Reading a Nanobody Interface on a RelE/ParE-Family Toxin

A glutamate on a helix, within hydrogen-bonding reach of a serine and with greasy neighbours nearby, is a demanding thing to dock against. It needs a polar partner, while the surface around it favours hydrophobic ones. It belongs to the target here, a type II toxin-antitoxin system toxin of the RelE/ParE family from Desulfovibrionales. The binder is a nanobody.

Target sequence: MAGDDAAWAVGFTRRAEEDLRGIFAFLSENDGPDIAEAILEKFVRARDSLKELPDRGRIPPELQRVNILSYREIQVAPYRVIYQVNKAAREVYIHVVADGRRNFTELLRERLLMPPVSG

Starting nanobody: QVQLQESGGGLEQAGDSLRLSCAASGLESFPLAMGWFRQAPGKEREFVAYISWSGSSTYYTNSVKGRFTISRDNAKNTVYLQMNSLKPEDTAVYYCARGRRARSSTSESGYDYWGQGTQVTVSS

Predicted starting complex, target first:
Amino acid sequence: MAGDDAAWAVGFTRRAEEDLRGIFAFLSENDGPDIAEAILEKFVRARDSLKELPDRGRIPPELQRVNILSYREIQVAPYRVIYQVNKAAREVYIHVVADGRRNFTELLRERLLMPPVSG
Amino acid sequence: QVQLQESGGGLEQAGDSLRLSCAASGLESFPLAMGWFRQAPGKEREFVAYISWSGSSTYYTNSVKGRFTISRDNAKNTVYLQMNSLKPEDTAVYYCARGRRARSSTSESGYDYWGQGTQVTVSS
């Protein structure tokens, strides 16, 4: 029986794209373009893994602590990749990519829990 | 899910120039390499050029080096192929393709989404 390959679509939000551009620029400047490209390839592989196993990531402890269970994370050391699964659409959205040594309690609150404020 | 739409094909004379565009849309258009392939009548589809996501790495098949230039505008999610000094041998359907990686490959297996193609015809 030929099964339908219902692979998940995985993308980056615009803010997460900005995260990756910033990481790439920083690594290119400080470690050189070869290292920056190698890290970028790891992010592509990590994204591809979510097409296979969208639920593989754990719930970020910072969000679990406040009973927000709708986000997951995987790691591309030293970076944390925060994403959300939309099962109805079979889509995964990567919302945050940031150095795991940062204060994620504050970062995730600002990025995920505070709506855009229009003036 | 990625949708690729080529444009800019047409009929040109040898020695003329033509610029192809490939607009990418959809959830998975970022951050991946892009390539151009072409297929002449009765021949296998062949690699023409690729560009990495960052734009820092480009590569061309030997028959187009020095004549064709691949570039990209990531703000518009668009890749271009500038084709100068066209020859009748460049006559083909040109396909835009999205790479599976941020760096790319000269092999078709390195690409997982393809456009419908745009015809380029070069008369002598």

That glutamate is the target's E37. Numbering runs sequentially along each chain as shown, not by an antibody scheme. Every structure and outcome below is computed, not measured, so whether any design really binds is unknown.

In the starting model, the binder's first loop (CDR1) lies along the target's strand residues A9 to F12 and E91 and Y93. Its second and third loops (CDR2, CDR3) sit over helices carrying R21, F24, E37, L40 and E41. Each design is compared with the reference, the best design so far. One that scores above it becomes the new reference; any other is set aside.

1. The binder's L32, in CDR1, packs against the target's V44. What happens with L to F at position 32, a larger and aromatic side chain?
Prediction: the design scores below the reference, which stays. F32 has no reliably modelled position, so its contacts can't be read. Its extra bulk may be hard to fit beside V44.

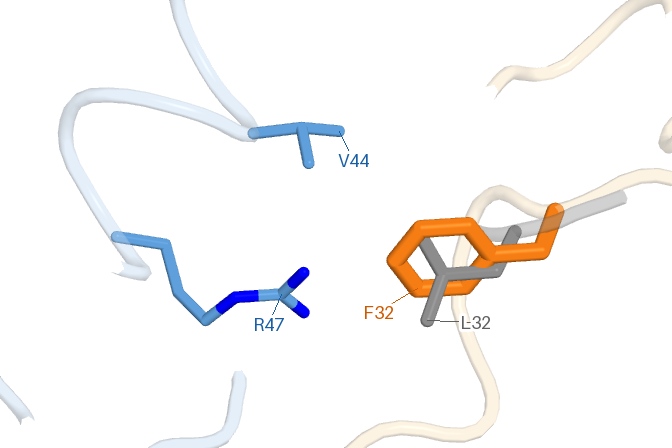
L to F at position 32, with the old side chain in gray, the new one in orange and the target's V44 and R47 in blue. Dashes in these pictures mark polar contacts in a single prediction; the text goes by what most predictions agree on, which may be fewer bonds.

2. R103, in CDR3, only just reaches the target's acidic E37 and E41. Does R to N at position 103, which gives up the positive charge, matter?
Prediction: the design scores level with the reference, which is kept. N103 grazes the same two residues, while the binder's P31 loses its packing on F12. The arginine's contact was slight, so there was probably little to lose.

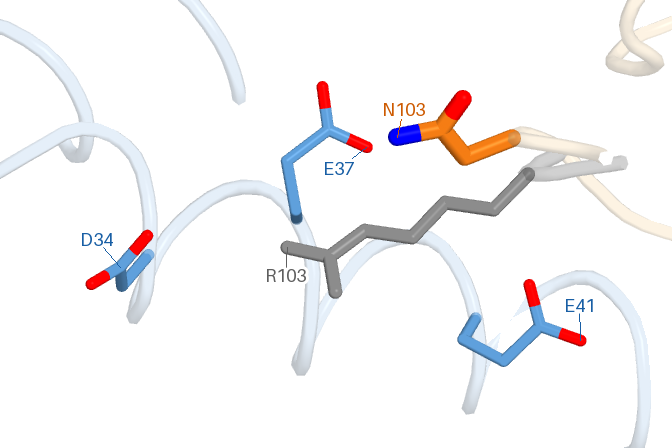
R to N at position 103, with the target's D34, E37 and E41.

3. S54, in CDR2, packs on the target's F24 and hydrogen-bonds to E37. How does S to D at position 54 fare?
Prediction: it scores below, and the reference stands. The model gives D54 no dependable placement. A likely reason is charge: aspartate brings a negative group towards the negative E37.

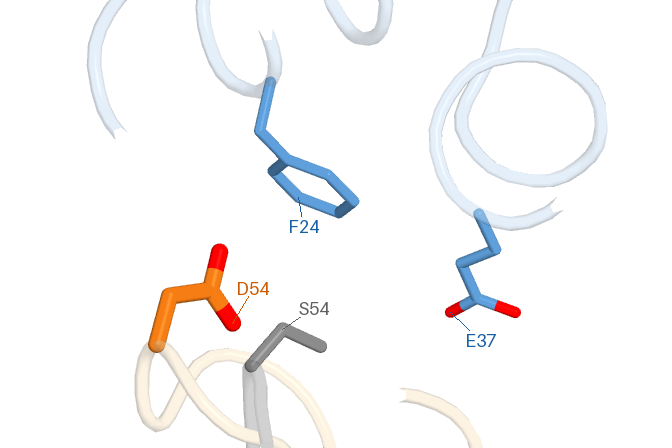
S to D at position 54, with the target's F24 and E37.

4. F30, in CDR1, packs on the target's F12, E17 and L20. Can a flexible, non-aromatic side chain stand in, with F to M at position 30?
Prediction: the two designs score about the same, so the reference remains. M30 leaves all three old partners and packs on G11 and R47 instead. These new contacts may make up for the lost ones.

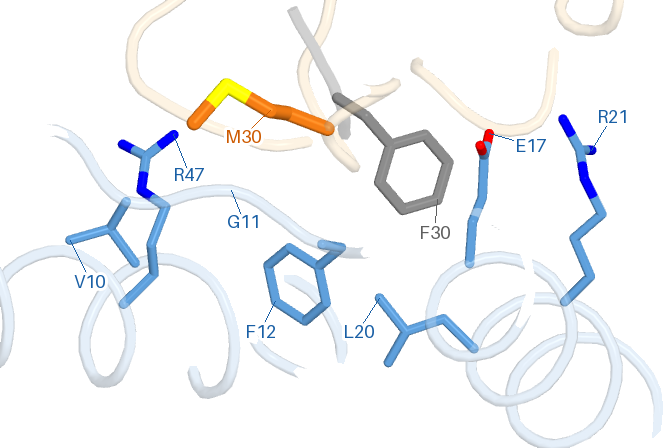
F to M at position 30, with the target's V10, G11, F12, E17, L20, R21 and R47.

5. E28, in CDR1, packs on the target's A9, hydrogen-bonds to the backbone of V10 and forms a salt bridge with K51. What does E to Q at position 28 do, keeping the size but not the charge?
Prediction: the score falls below the reference, which is retained. Q28's position is too uncertain to interpret. Glutamine is neutral and cannot form the salt bridge with K51, which probably counts against it.

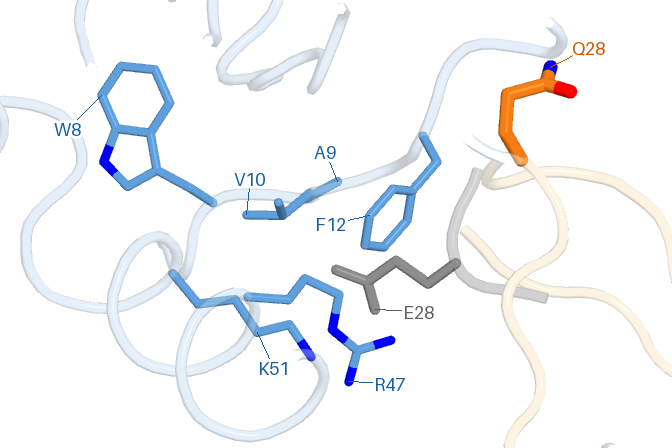
E to Q at position 28, laid onto the earlier design's pose, with the target's W8, A9, V10, F12, R47 and K51.

6. Three substitutions now come together: L to Y at position 27, F to Y at position 30 and S to M at position 54. L27 packs on the target's A9, V10, G11, E91 and Y93; F30 and S54 touch the residues already described. Do two added hydroxyls and a greasier CDR2 help?
Prediction: this design scores below the reference, which carries on. None of the three new side chains is placed with confidence. The trial can't say which one is responsible.

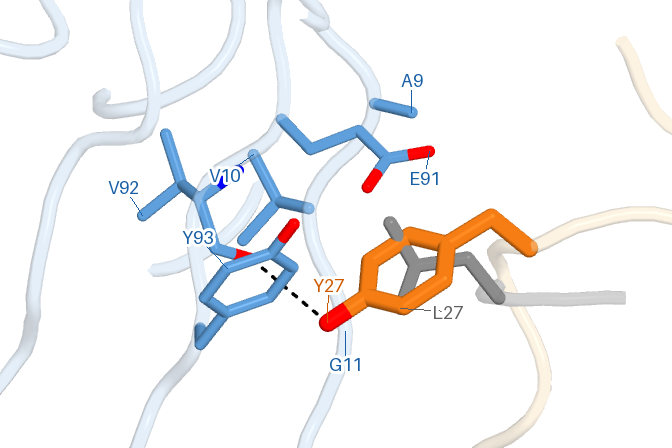
L to Y at position 27, with the target's A9, V10, G11, E91, V92 and Y93.

7. Another trio: L to R at position 27, S to E at position 54 and R to N at position 103. The old residues are the hydrophobic L27, the E37-bonding S54 and the grazing R103. What does this reshuffling of charge do?
Prediction: below the reference again, so nothing is carried forward. The model is unsure of all three positions. R to N at position 103 was neutral alone, so suspicion falls on the two new charges, though they are not separated here.

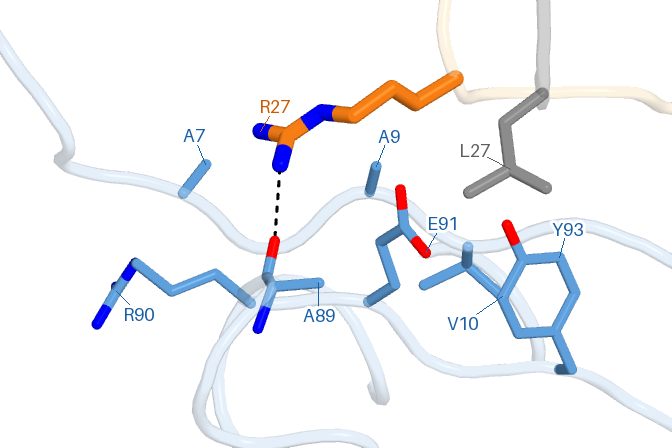
L to R at position 27, with the target's A7, A9, V10, A89, R90, E91 and Y93.

8. A102, in CDR3, packs on the target's L40, and its backbone hydrogen-bonds to E41. What do two extra methyl groups do, with A to V at position 102?
Prediction: the design scores above the reference and replaces it. V102 keeps the backbone bond and packs on E37, L40 and E41. R98 also no longer sits near the like-charged K51. The larger hydrophobic side chain probably covers more of the helix.

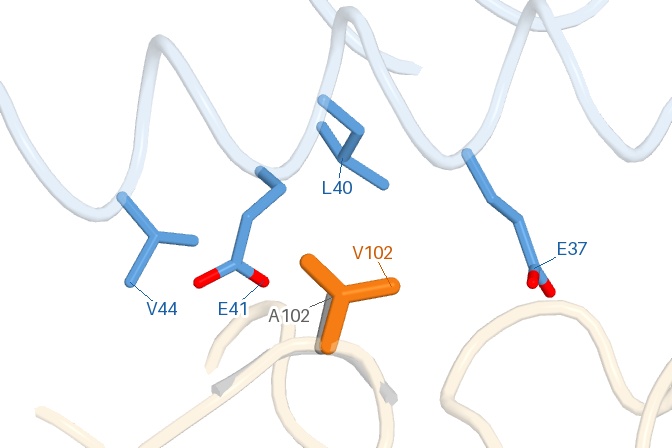
A to V at position 102, with the target's E37, L40, E41 and V44.

9. From this new reference, three substitutions are made: P to L at position 31, S to G at position 54 and R to G at position 101. P31 packs on the target's F12, L40 and V44. S54 packs on F24 and E37 and bonds to E37. R101 has salt bridges with E41 and D48 but lies near the like-charged R45. Which way does the balance tip?
Prediction: neither way; the score is level and the reference stays. L31 adds F43 to its partners, G54 keeps a backbone bond to E37, and G101 only grazes E41 and V44. S56 gains packing on P33. Gains and losses may cancel, but the trial can't apportion them.

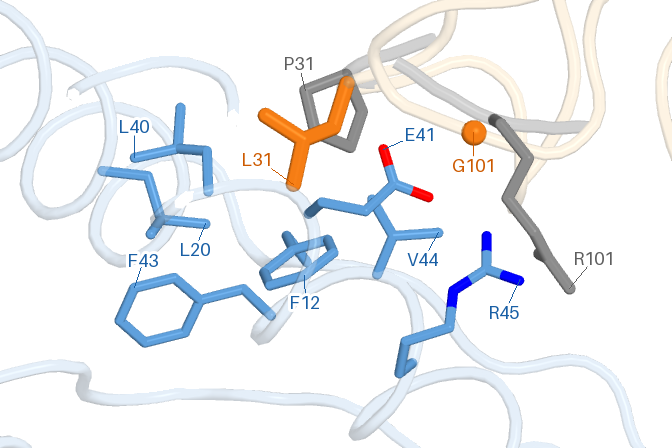
P to L at position 31 and R to G at position 101, with the target's F12, L20, L40, E41, F43, V44 and R45.

10. Back to L27, whose partners are A9, V10, G11, E91 and Y93. Could a polar ring do better here, with L to H at position 27?
Prediction: it scores below, leaving the reference in place. H27 does gain hydrogen bonds, to Y93 and to the backbones of A9, G11 and V92, and still packs on A9, V10, E91 and Y93. Yet F30 loses E17, and P31 loses L40 and V44. The new bonds may not repay the disturbance to the rest of the loop.

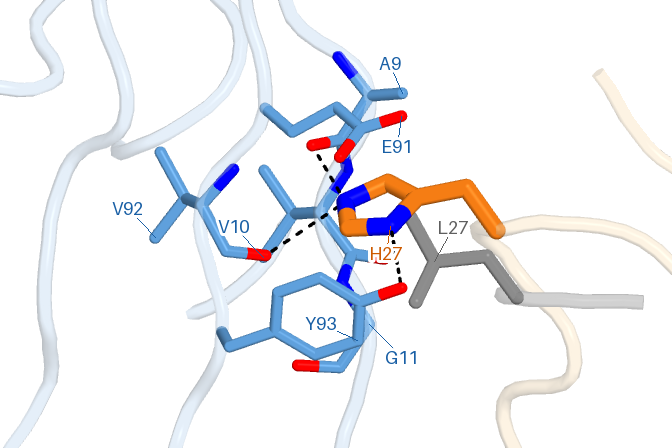
L to H at position 27, with the target's A9, V10, G11, E91, V92 and Y93.

11. E28 still packs on A9, bonds to the backbone of V10 and pairs with K51. What if packing replaces charge, with E to W at position 28?
Prediction: the design ends up below the reference, which is kept. W28 packs on A9, V10, G11 and Y93, but Q1 loses A9, and L27 loses A9 and V10. As with glutamine, the negative charge opposite K51 is gone, a plausible common cause.

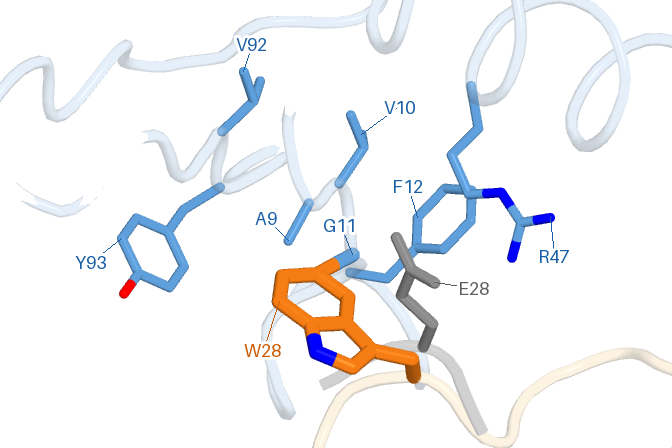
E to W at position 28, with the target's A9, V10, G11, F12, R47, V92 and Y93.

12. R100, in CDR3, makes only marginal contact with the target's V44. Is there room for R to W at position 100?
Prediction: the design scores far below the reference, which stands. W100 has no trustworthy placement. The old contact was too slight to explain so large a drop, so the cause stays open.

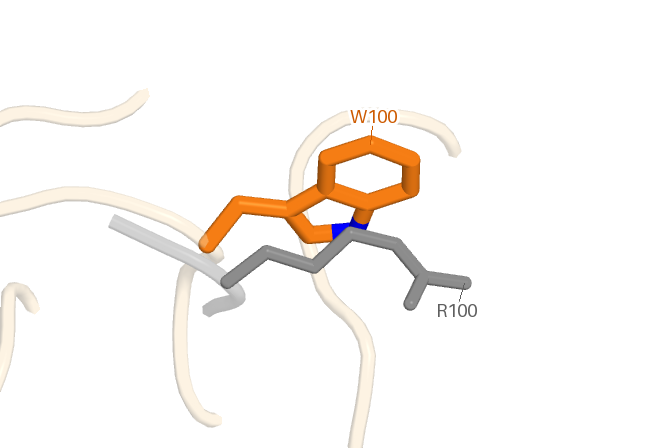
R to W at position 100, with no target residue close enough to be drawn.

13. Three side chains are trimmed or made more polar: L to G at position 27, L to T at position 32 and S to A at position 56. L27 packs on the strands, L32 packs on V44, and S56, in CDR2, hydrogen-bonds to E37. How much do they matter together?
Prediction: a great deal, since the design scores far below the reference, which remains. None of the new residues is confidently positioned. Losing hydrophobic surface and a polar group together is a likely cause, with the shares unknown.

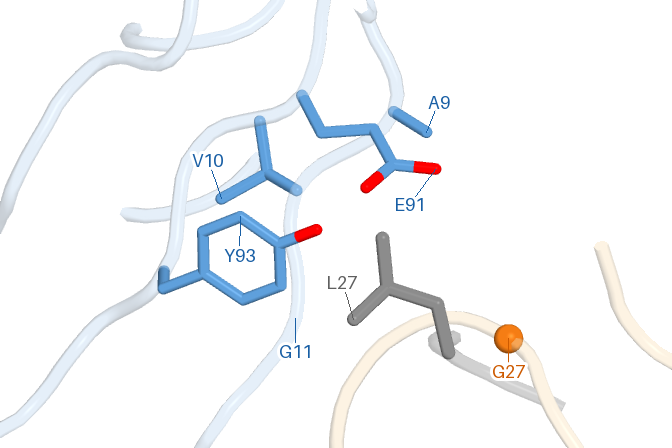
L to G at position 27, laid onto the earlier design's pose, with the target's A9, V10, G11, E91 and Y93.

14. F30 packs on F12, E17 and L20, and methionine there was neutral in the earlier reference. Does F to I at position 30 behave alike?
Prediction: no, it scores below, and the reference holds. I30 packs on R47 alone. P31 gains L20 but loses L40 and V44, W53 loses F24, and N74 gains R21. Methionine also left F30's partners, so that loss alone doesn't explain the difference; the disturbed neighbours may contribute.

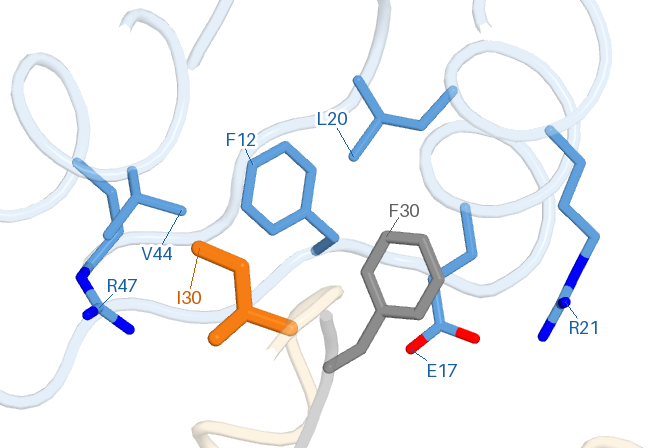
F to I at position 30, with the target's F12, E17, L20, R21, V44 and R47.

15. Two familiar substitutions, P to L at position 31 and R to G at position 101, now join S to V at position 29. S29 has no steady contact with the target; P31 packs on F12, L40 and V44; R101 pairs with E41 and D48 near R45. What does this set do?
Prediction: it scores above the reference and becomes the new one. L31 keeps P31's partners, G101 only grazes E41, and V29 still touches nothing steadily. Q1 loses A9, L27 loses A9 and V10, and E28 comes near the like-charged E17. These contacts don't account for the gain, and no single substitution can claim it.

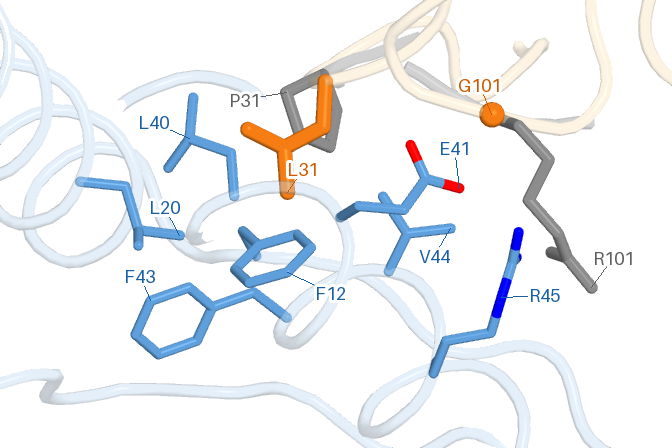
P to L at position 31 and R to G at position 101, with the target's F12, L20, L40, E41, F43, V44 and R45.

16. R98, in CDR3, has no steady contact in this reference, though in the starting design it sat near the like-charged R47 and K51. What does R to L at position 98 change?
Prediction: the design scores above the reference and takes its place. L98 makes no steady contact either. L27 regains A9, V10 and G11, and E28 is no longer near E17, while L31 loses L40 and R103 loses E37. Removing a positive charge from a loop facing a basic patch may help, though the contacts don't show this directly.

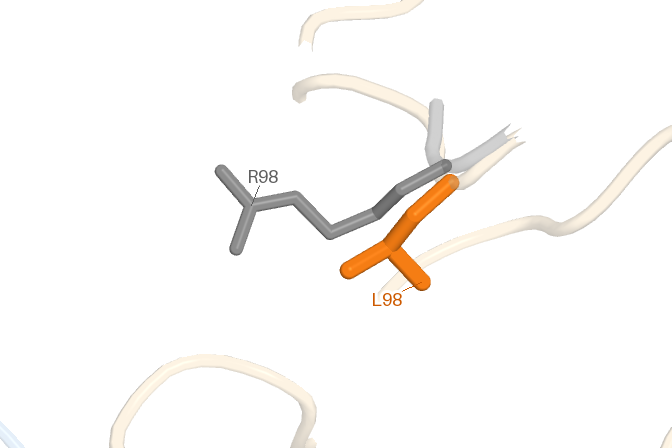
R to L at position 98, with no target residue close enough to be drawn.

17. V102 packs on E37, L40 and E41, with a backbone bond to E41. Does its value persist in the new setting, tested with V to A at position 102?
Prediction: the score drops below the reference, so V102 stays. A102 keeps the backbone bond but packs only on L40. L31 regains L40 and R103 gains a backbone bond to E41, but S54 loses its backbone bond to E37, S56 its packing on P33, and R103 its salt bridge with D34. The smaller side chain probably covers too little of the helix.

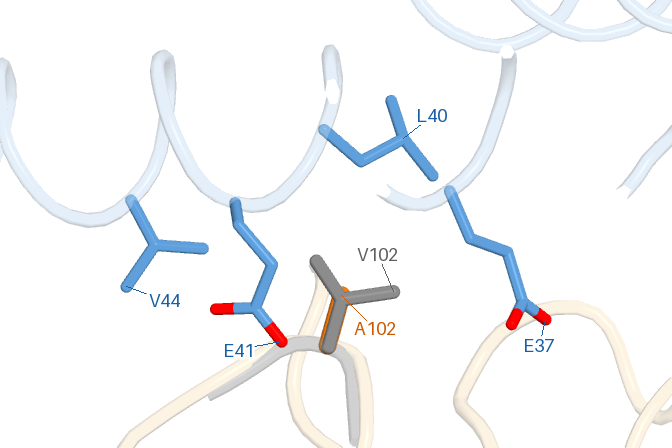
V to A at position 102, with the target's E37, L40, E41 and V44.

18. S54 packs on F24 and E37 and bonds to E37 through both side chain and backbone. Is the side chain needed, given S to G at position 54?
Prediction: the design scores level with the reference, which is retained. G54 keeps the backbone bond. G55 gains one to E37, and S56 gains a backbone bond to E37 and a hydrogen bond to D34. These neighbouring bonds may compensate for the lost side chain.

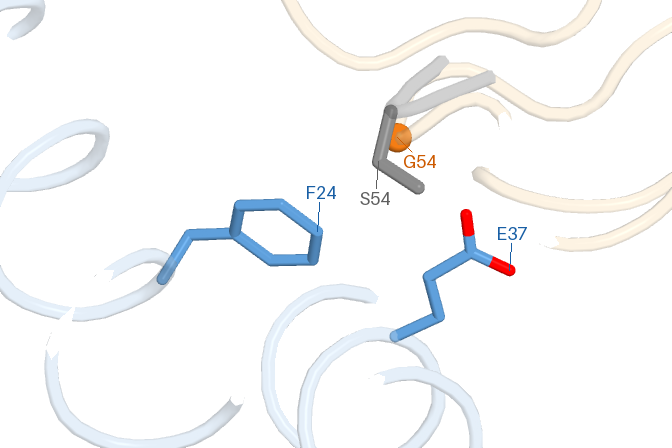
S to G at position 54, with the target's F24 and E37.

The best design overall is therefore the one from the R to L substitution at position 98. It scores far above the start and also carries V29, L31, G101 and V102.

Final nanobody: QVQLQESGGGLEQAGDSLRLSCAASGLEVFLLAMGWFRQAPGKEREFVAYISWSGSSTYYTNSVKGRFTISRDNAKNTVYLQMNSLKPEDTAVYYCALGRGVRSSTSESGYDYWGQGTQVTVSS

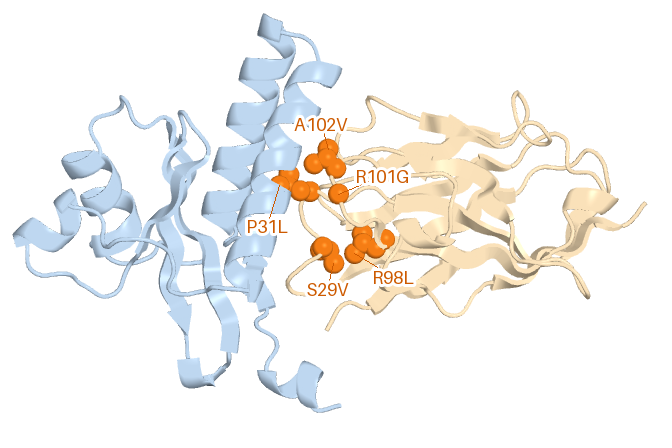
The whole final complex, with the target in pale blue, the binder in pale orange and the side chains that differ from the start as orange spheres.

What does this target want from a binder? The predictions favor a hydrophobic CDR1 with one well-placed acid. Position 27 suits leucine, packed against A9, V10, G11, E91 and Y93; histidine scores below it, and tyrosine, arginine and glycine appear only in sets that also do. Position 28 wants a negative charge for K51, since neither glutamine nor tryptophan keeps up. Position 30 accepts phenylalanine or methionine but not isoleucine. Position 32 favors leucine against V44 over the bulkier phenylalanine.

On the helices, position 102 wants valine over alanine, the clearest lesson because it holds in both directions. Around E37, small and neutral works: at position 54 serine and glycine score level, while aspartate falls below. S56 also bonds to E37, but its own worth was never isolated. R103 pairs with D34 and E37 in the final model, yet asparagine was neutral there in the starting design, so its importance is uncertain.

What should be avoided? The predictions speak against new acids beside E37 and against tryptophan at position 100. Leucine is favored over arginine at position 98, near the basic R47 and K51. Leucine at position 31 and glycine at position 101 are acceptable together, but their separate effects, and that of valine at position 29, remain unknown.